# Shaping a nanobody against 7,8-dihydroneopterin aldolase

The surface that the nanobody covers on 7,8-dihydroneopterin aldolase from *Deinococcus* is mostly helical and bordered by short loops, with leucines and alanines lying among polar and charged residues. All structures here are computer models, and the effects on binding are estimates drawn from them that no experiment has tested.

Target sequence: MNSRVVLQGLEFFARHGVFAAETELGARFVVDAELHYPFADLNDDLSGAVNYAEAYALIAQLVTQERFDLIETLAARIARGLLAAHLPLQRVTVRVHKPAAPVAGIFRDIYAELTLDRETQSA

Starting nanobody: EVQLLESGGGLVQPGGSLRLSCAASGRTFEAGIMGWFRQAPGKGREFVATIRTFIGTTYYGDSVKGRFTISRDNSKNTAYLQMNSLRAEDTAVYYCAAGPVTGGIQTKPGEYYYWGQGTQVTVSS

Residues are numbered sequentially along each chain, without an antibody numbering scheme. Every change is made in the nanobody, and each mutant is built on the running best and compared with it. The starting design has no reliably modeled position on the target.

## 1. G32S/P100I/G104F

G32S/P100I/G104F scores below the starting design. It replaces glycines in CDR1 and CDR3 with serine and phenylalanine, and a CDR3 proline with isoleucine. All three changes could alter loop shape, but neither design docks convincingly, so contacts cannot explain the difference.

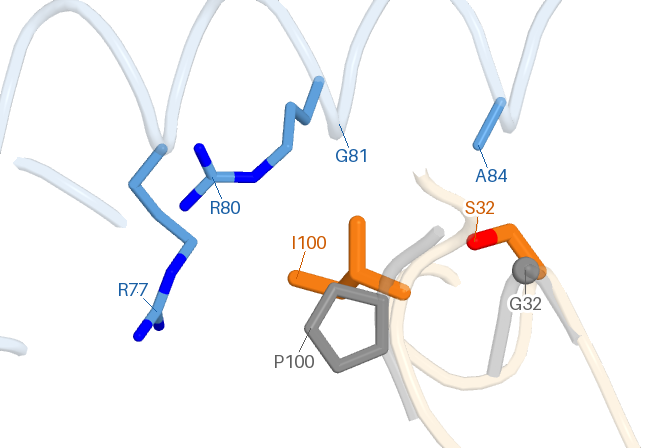
P100I and G32S, with the old binder overlaid on the new pose, near target Arg77, Arg80, Gly81 and Ala84 (old side chains gray, new ones orange, target residues blue). Only one of the repeated predictions is pictured each time, with dashes for its possible hydrogen bonds; a bond that most other predictions lack is treated as absent in the text.

## 2. F29S/P100L/G103S

Combining F29S, P100L and G103S is expected to reduce affinity. CDR1 loses an aromatic ring, while CDR3 gives up a rigid proline and a flexible glycine. The placement remains uncertain, and no single change can be blamed.

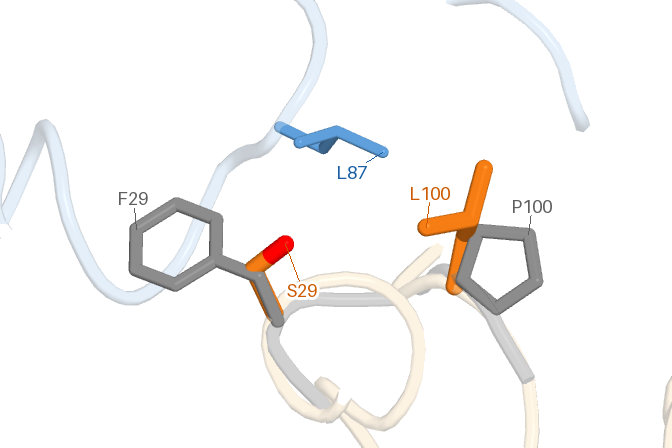
F29S and P100L with target Leu87, the old binder superimposed on the new pose.

## 3. T102Y

T102Y also scores below the starting design. A large aromatic side chain in the middle of CDR3 does not settle the binder on the target, leaving no dependable contacts to interpret.

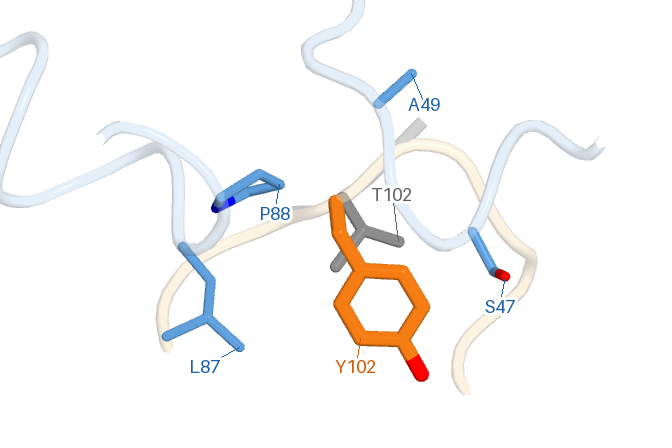
T102Y beside target Ser47, Ala49, Leu87 and Pro88.

## 4. F29Y/F54A/T102S

F29Y/F54A/T102S is expected to enhance affinity and becomes the running best. A well-defined complex now appears, involving all three CDRs. Binder Tyr29 in CDR1 rests against target Arg77, Ala54 in CDR2 meets target Glu54, and Ser102 in CDR3 lies against target Leu87 and Pro88.

The two smaller side chains may let the loops approach the surface more closely, while the tyrosine hydroxyl may suit a partly polar setting. This mutant alone cannot divide the credit among them.

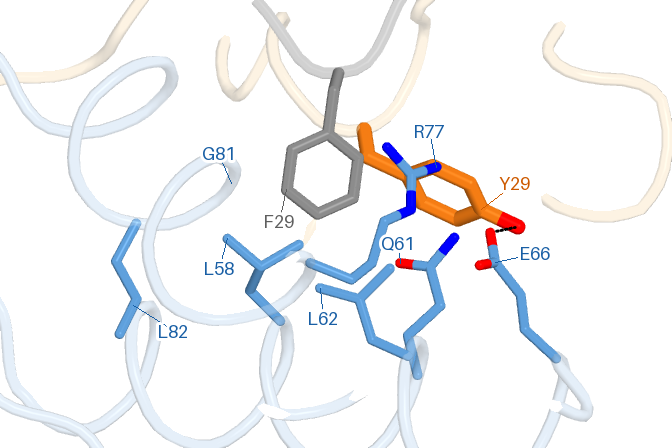
F29Y among target Leu58, Gln61, Leu62, Glu66, Arg77 and Gly81.

## 5. R52K/S102D/G103F

With R52K/S102D/G103F, the design scores far below the running best, and its position on the target becomes uncertain. Before these changes, binder Arg52 in CDR2 packs against target Glu54 and forms a salt bridge with it, and binder Gly103 makes backbone-to-backbone hydrogen bonds with target Leu46 and Ala49.

Lysine keeps the charge but has a different reach and geometry. Aspartate at 102 brings a charge toward the nonpolar Leu87 and Pro88 of the target, and phenylalanine at 103 adds bulk where the backbones meet. Any of these could contribute.

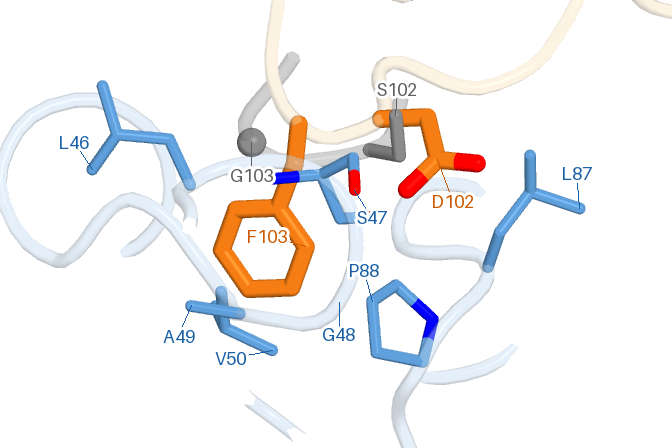
G103F and S102D near target Leu46, Ala49, Leu87 and Pro88, with the mutant placed on the earlier design's pose.

## 6. Y113Q

Y113Q scores above the running best and is carried forward. The position lies late in CDR3, and both tyrosine and glutamine only graze target Leu87. Elsewhere, binder Val101 gains packing against target Glu54, while Arg52 loses its packing there but keeps the salt bridge. The local contacts do not explain the gain, which may come from a small adjustment of the loop.

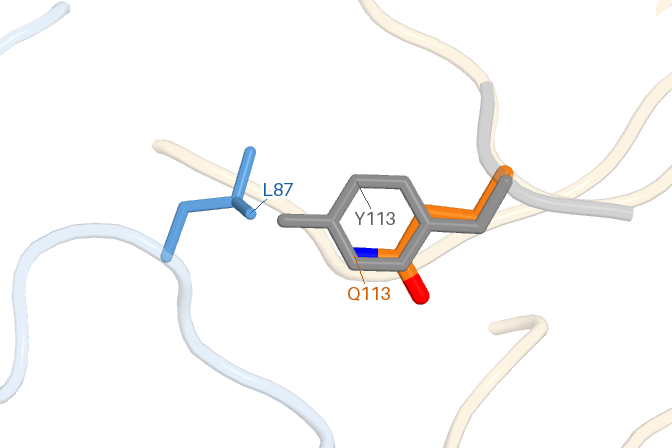
Y113Q next to target Leu87.

## 7. Y29F/R52Y/V101I

A large reduction in affinity is expected for Y29F/R52Y/V101I, which no longer docks reliably. In the running best, binder Tyr29 contacts target Arg77, Gly81 and Ala84. Binder Val101 lies against target Glu54 and His86, and its backbone hydrogen-bonds to that of target Ala85 and Leu87.

Tyrosine at 52 cannot form the salt bridge, isoleucine at 101 may crowd the paired backbones, and phenylalanine at 29 lacks the hydroxyl. Their separate effects are unresolved here.

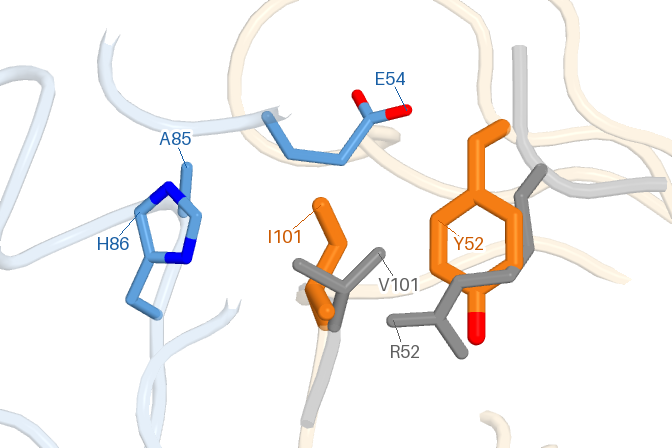
V101I and R52Y with target Glu54, Ala85 and His86.

## 8. S102T

S102T, which restores the original residue, scores far below the running best. The defined complex is lost, and with it the fit of binder Ser102 against target Leu87 and Pro88. Threonine adds only a methyl group, but branching so near the backbone may crowd the site or change the loop's preferred shape. This isolated reversal suggests that T102S was an important part of the gain in mutant 4.

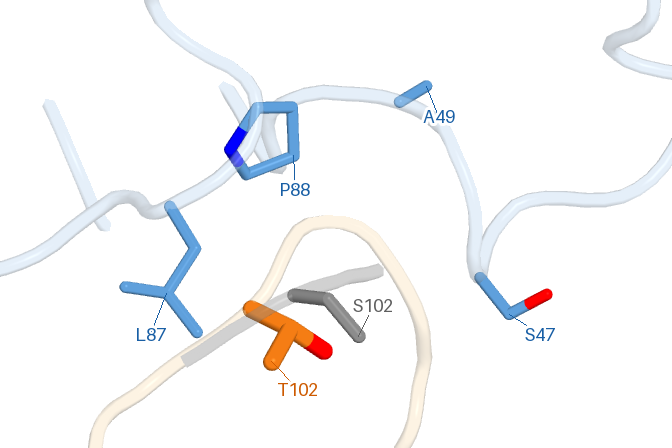
S102T near target Ser47, Ala49, Leu87 and Pro88.

## 9. G103W

G103W is expected to reduce affinity sharply. The backbone hydrogen bonds from binder Gly103 to target Leu46 and Ala49 give way to an uncertain placement. Glycine can approach another chain closely and adopt backbone angles that are unfavorable for other residues, so the loop probably needs its small size or its flexibility. The serine and phenylalanine tried here in mixed mutants are consistent with that reading.

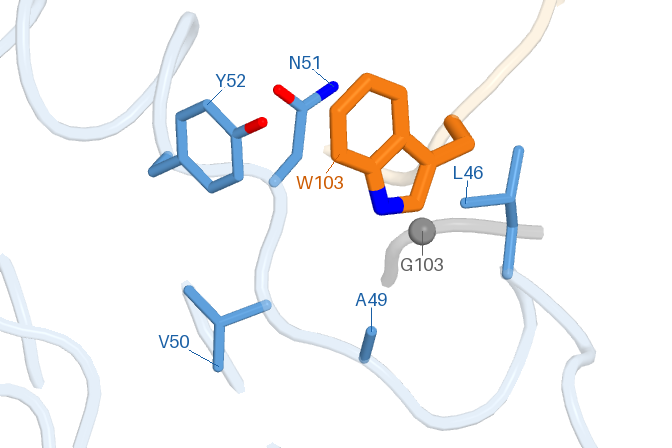
G103W with target Leu46, Ala49, Val50, Asn51 and Tyr52.

## 10. G32P

G32P scores far above the running best and takes its place. Binder Gly32 has no persistent contact with the target, whereas Pro32 sits against target Ala85. Proline offers a compact nonpolar surface and restricts the backbone, which may hold CDR1 in a suitable shape.

The contacts of binder Tyr29 also shift, gaining target Gln61 and Leu62 and leaving Ala84, while binder Val101 loses its packing on target Glu54. Binder Arg27 comes close to target Arg77, a pairing of like charges that the other gains apparently outweigh.

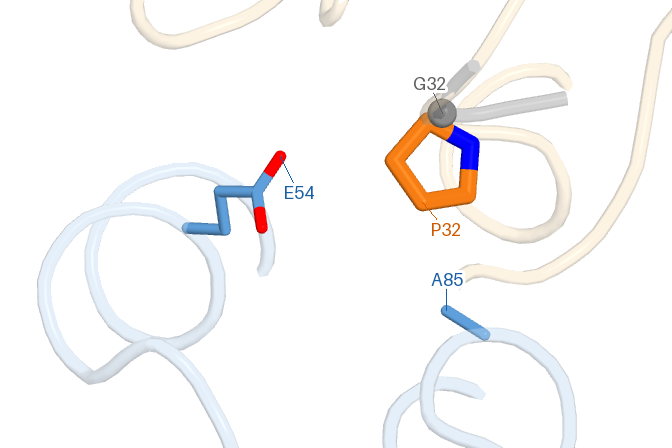
G32P beside target Glu54 and Ala85.

## 11. P32I/P100W/G104Y

P32I/P100W/G104Y scores far below the running best and has no dependable docked position. Both binder prolines previously rest on target Ala85, with Pro100 also reaching Leu87, while binder Gly104 brushes target Leu46 and Ser47. The changes remove the backbone restraint of the prolines and add bulk at every site. Crowding or altered loop shape could be responsible.

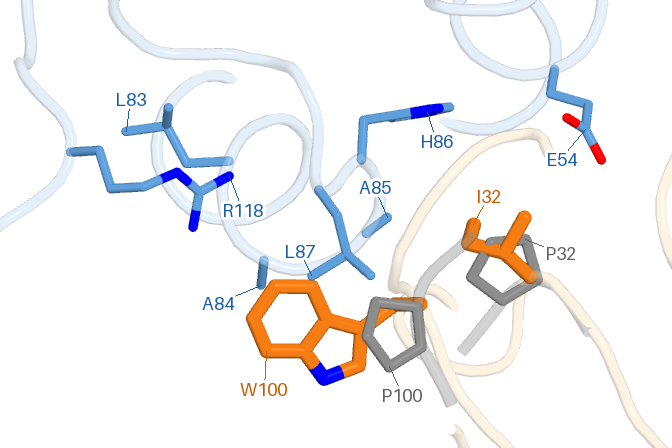
P100W and P32I near target Glu54, Ala85, His86 and Leu87, with the mutant placed on the earlier design's pose.

## 12. P100M

On its own, P100M is expected to reduce affinity greatly. The binder loses its defined placement, including the fit of Pro100 against target Ala85 and Leu87. Methionine is also nonpolar, so hydrophobicity alone seems insufficient. The proline ring probably positions the backbone of neighboring Val101 for hydrogen bonding, a reading compatible with the lower scores of the mutants carrying isoleucine, leucine or tryptophan at 100.

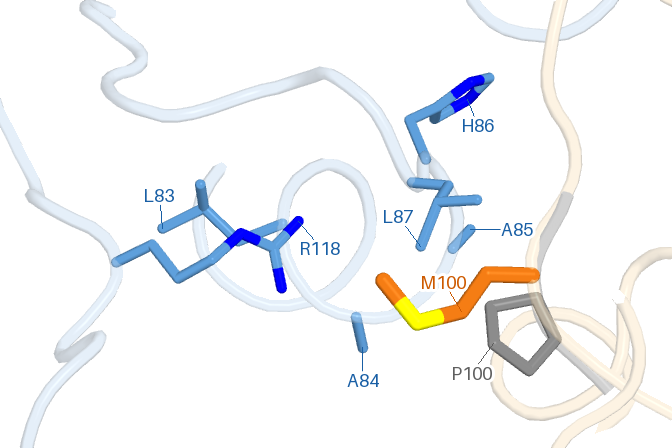
P100M among target Ala84, Ala85, His86 and Leu87.

## 13. E30L

E30L scores below the running best, although the binder stays docked. Binder Glu30 in CDR1 lies against target Ala84, whereas Leu30 makes only a glancing contact with target Gln61. Neighboring Tyr29 loses its packing on target Leu58 and Leu62.

There are compensations: binder Arg27 moves away from target Arg77, Arg52 regains packing on target Glu54, and Ser102 packs against target Ser47 and hydrogen-bonds to its backbone. The lower score suggests that these matter less than the seating of CDR1.

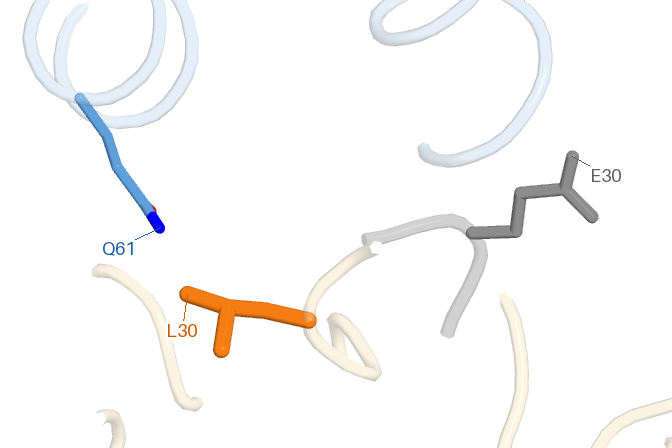
E30L with target Gln61, the old binder superimposed on the new pose.

## 14. R27K/S102R/G104V

For R27K/S102R/G104V, a steep reduction in affinity is expected. Binder Lys27 has no lasting target contact, which ends the close approach of like charges. Ser102, which in the running best lightly touches target Leu46 through Ala49, Leu87 and Pro88, becomes an arginine lying against Leu87. Binder Val104 skims target Asp45 and Ser47, where glycine skimmed Leu46 and Ser47.

These contacts do not account for so large a drop. The bigger side chains may distort CDR3, and any benefit from R27K cannot be separated out.

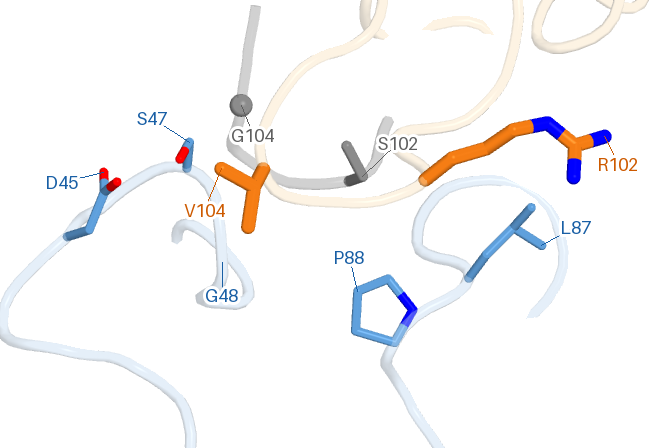
S102R and G104V near target Asp45, Ser47, Gly48, Leu87 and Pro88.

## 15. Y29F

Y29F alone scores below the running best. Binder Tyr29 contacts target Leu58, Gln61, Leu62 and Gly81. Phenylalanine keeps the leucines but exchanges Gln61 and Gly81 for Arg77. In CDR3, Ser102 gains packing on target Pro88 and a hydrogen bond to the backbone of target Ser47, and Gly104 forms a backbone hydrogen bond with target Leu46, without offsetting the loss.

The ring thus seems sufficient for the leucine contacts. The hydroxyl may help orient it among polar neighbors, though no specific hydrogen bond is evident.

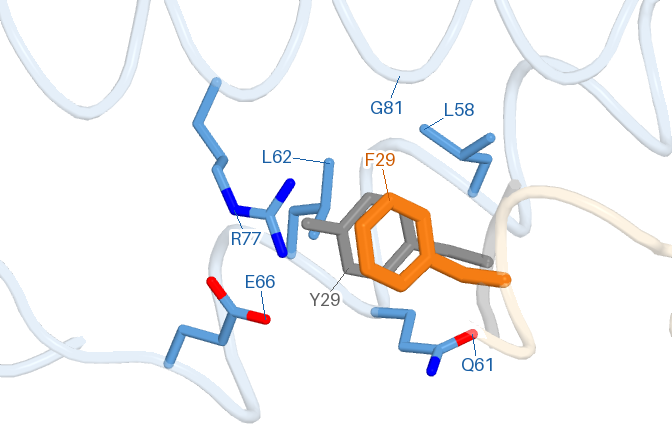
Y29F among target Leu58, Gln61, Leu62, Glu66, Arg77 and Gly81.

## What the target asks of a binder

The best design overall is mutant 10, which carries F29Y/G32P/F54A/T102S/Y113Q. It scores far above the starting design, and its interface is modeled with confidence.

Final nanobody: EVQLLESGGGLVQPGGSLRLSCAASGRTYEAPIMGWFRQAPGKGREFVATIRTAIGTTYYGDSVKGRFTISRDNSKNTAYLQMNSLRAEDTAVYYCAAGPVSGGIQTKPGEYQYWGQGTQVTVSS

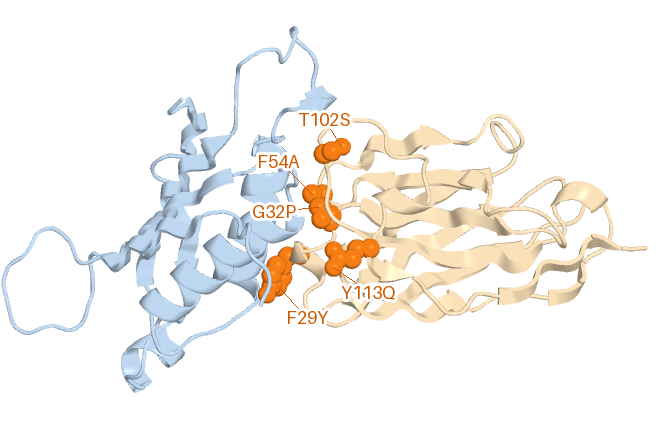
The whole final complex, with the target in pale blue, the binder in pale orange and the side chains that differ from the start as orange spheres.

In CDR1, the predictions favor tyrosine at 29 against target Leu58, Gln61, Leu62 and Gly81, glutamate over leucine at 30 beside target Ala84, and a compact, rigid proline at 32 on target Ala85. In CDR2, binder Arg52 supplies the positive charge for target Glu54, against which binder Ala54 and Ile55 also pack, although none of these three was tested alone.

In CDR3, backbone fit appears to matter most. The predictions favor proline at 100 against target Ala85 and Leu87, followed by Val101, whose backbone hydrogen-bonds to the same residues. They also favor a small, unbranched serine at 102, glycine at 103 and, for less clear reasons, glutamine over tyrosine at 113.

The main things to avoid are added bulk or branching at binder positions 102 and 103 and the loss of Pro100. Mixed mutants also caution against enlarging Gly104 or replacing Arg52. Overall, the models favor compact, well-shaped loops lying close to this surface, with one tyrosine reaching its leucines.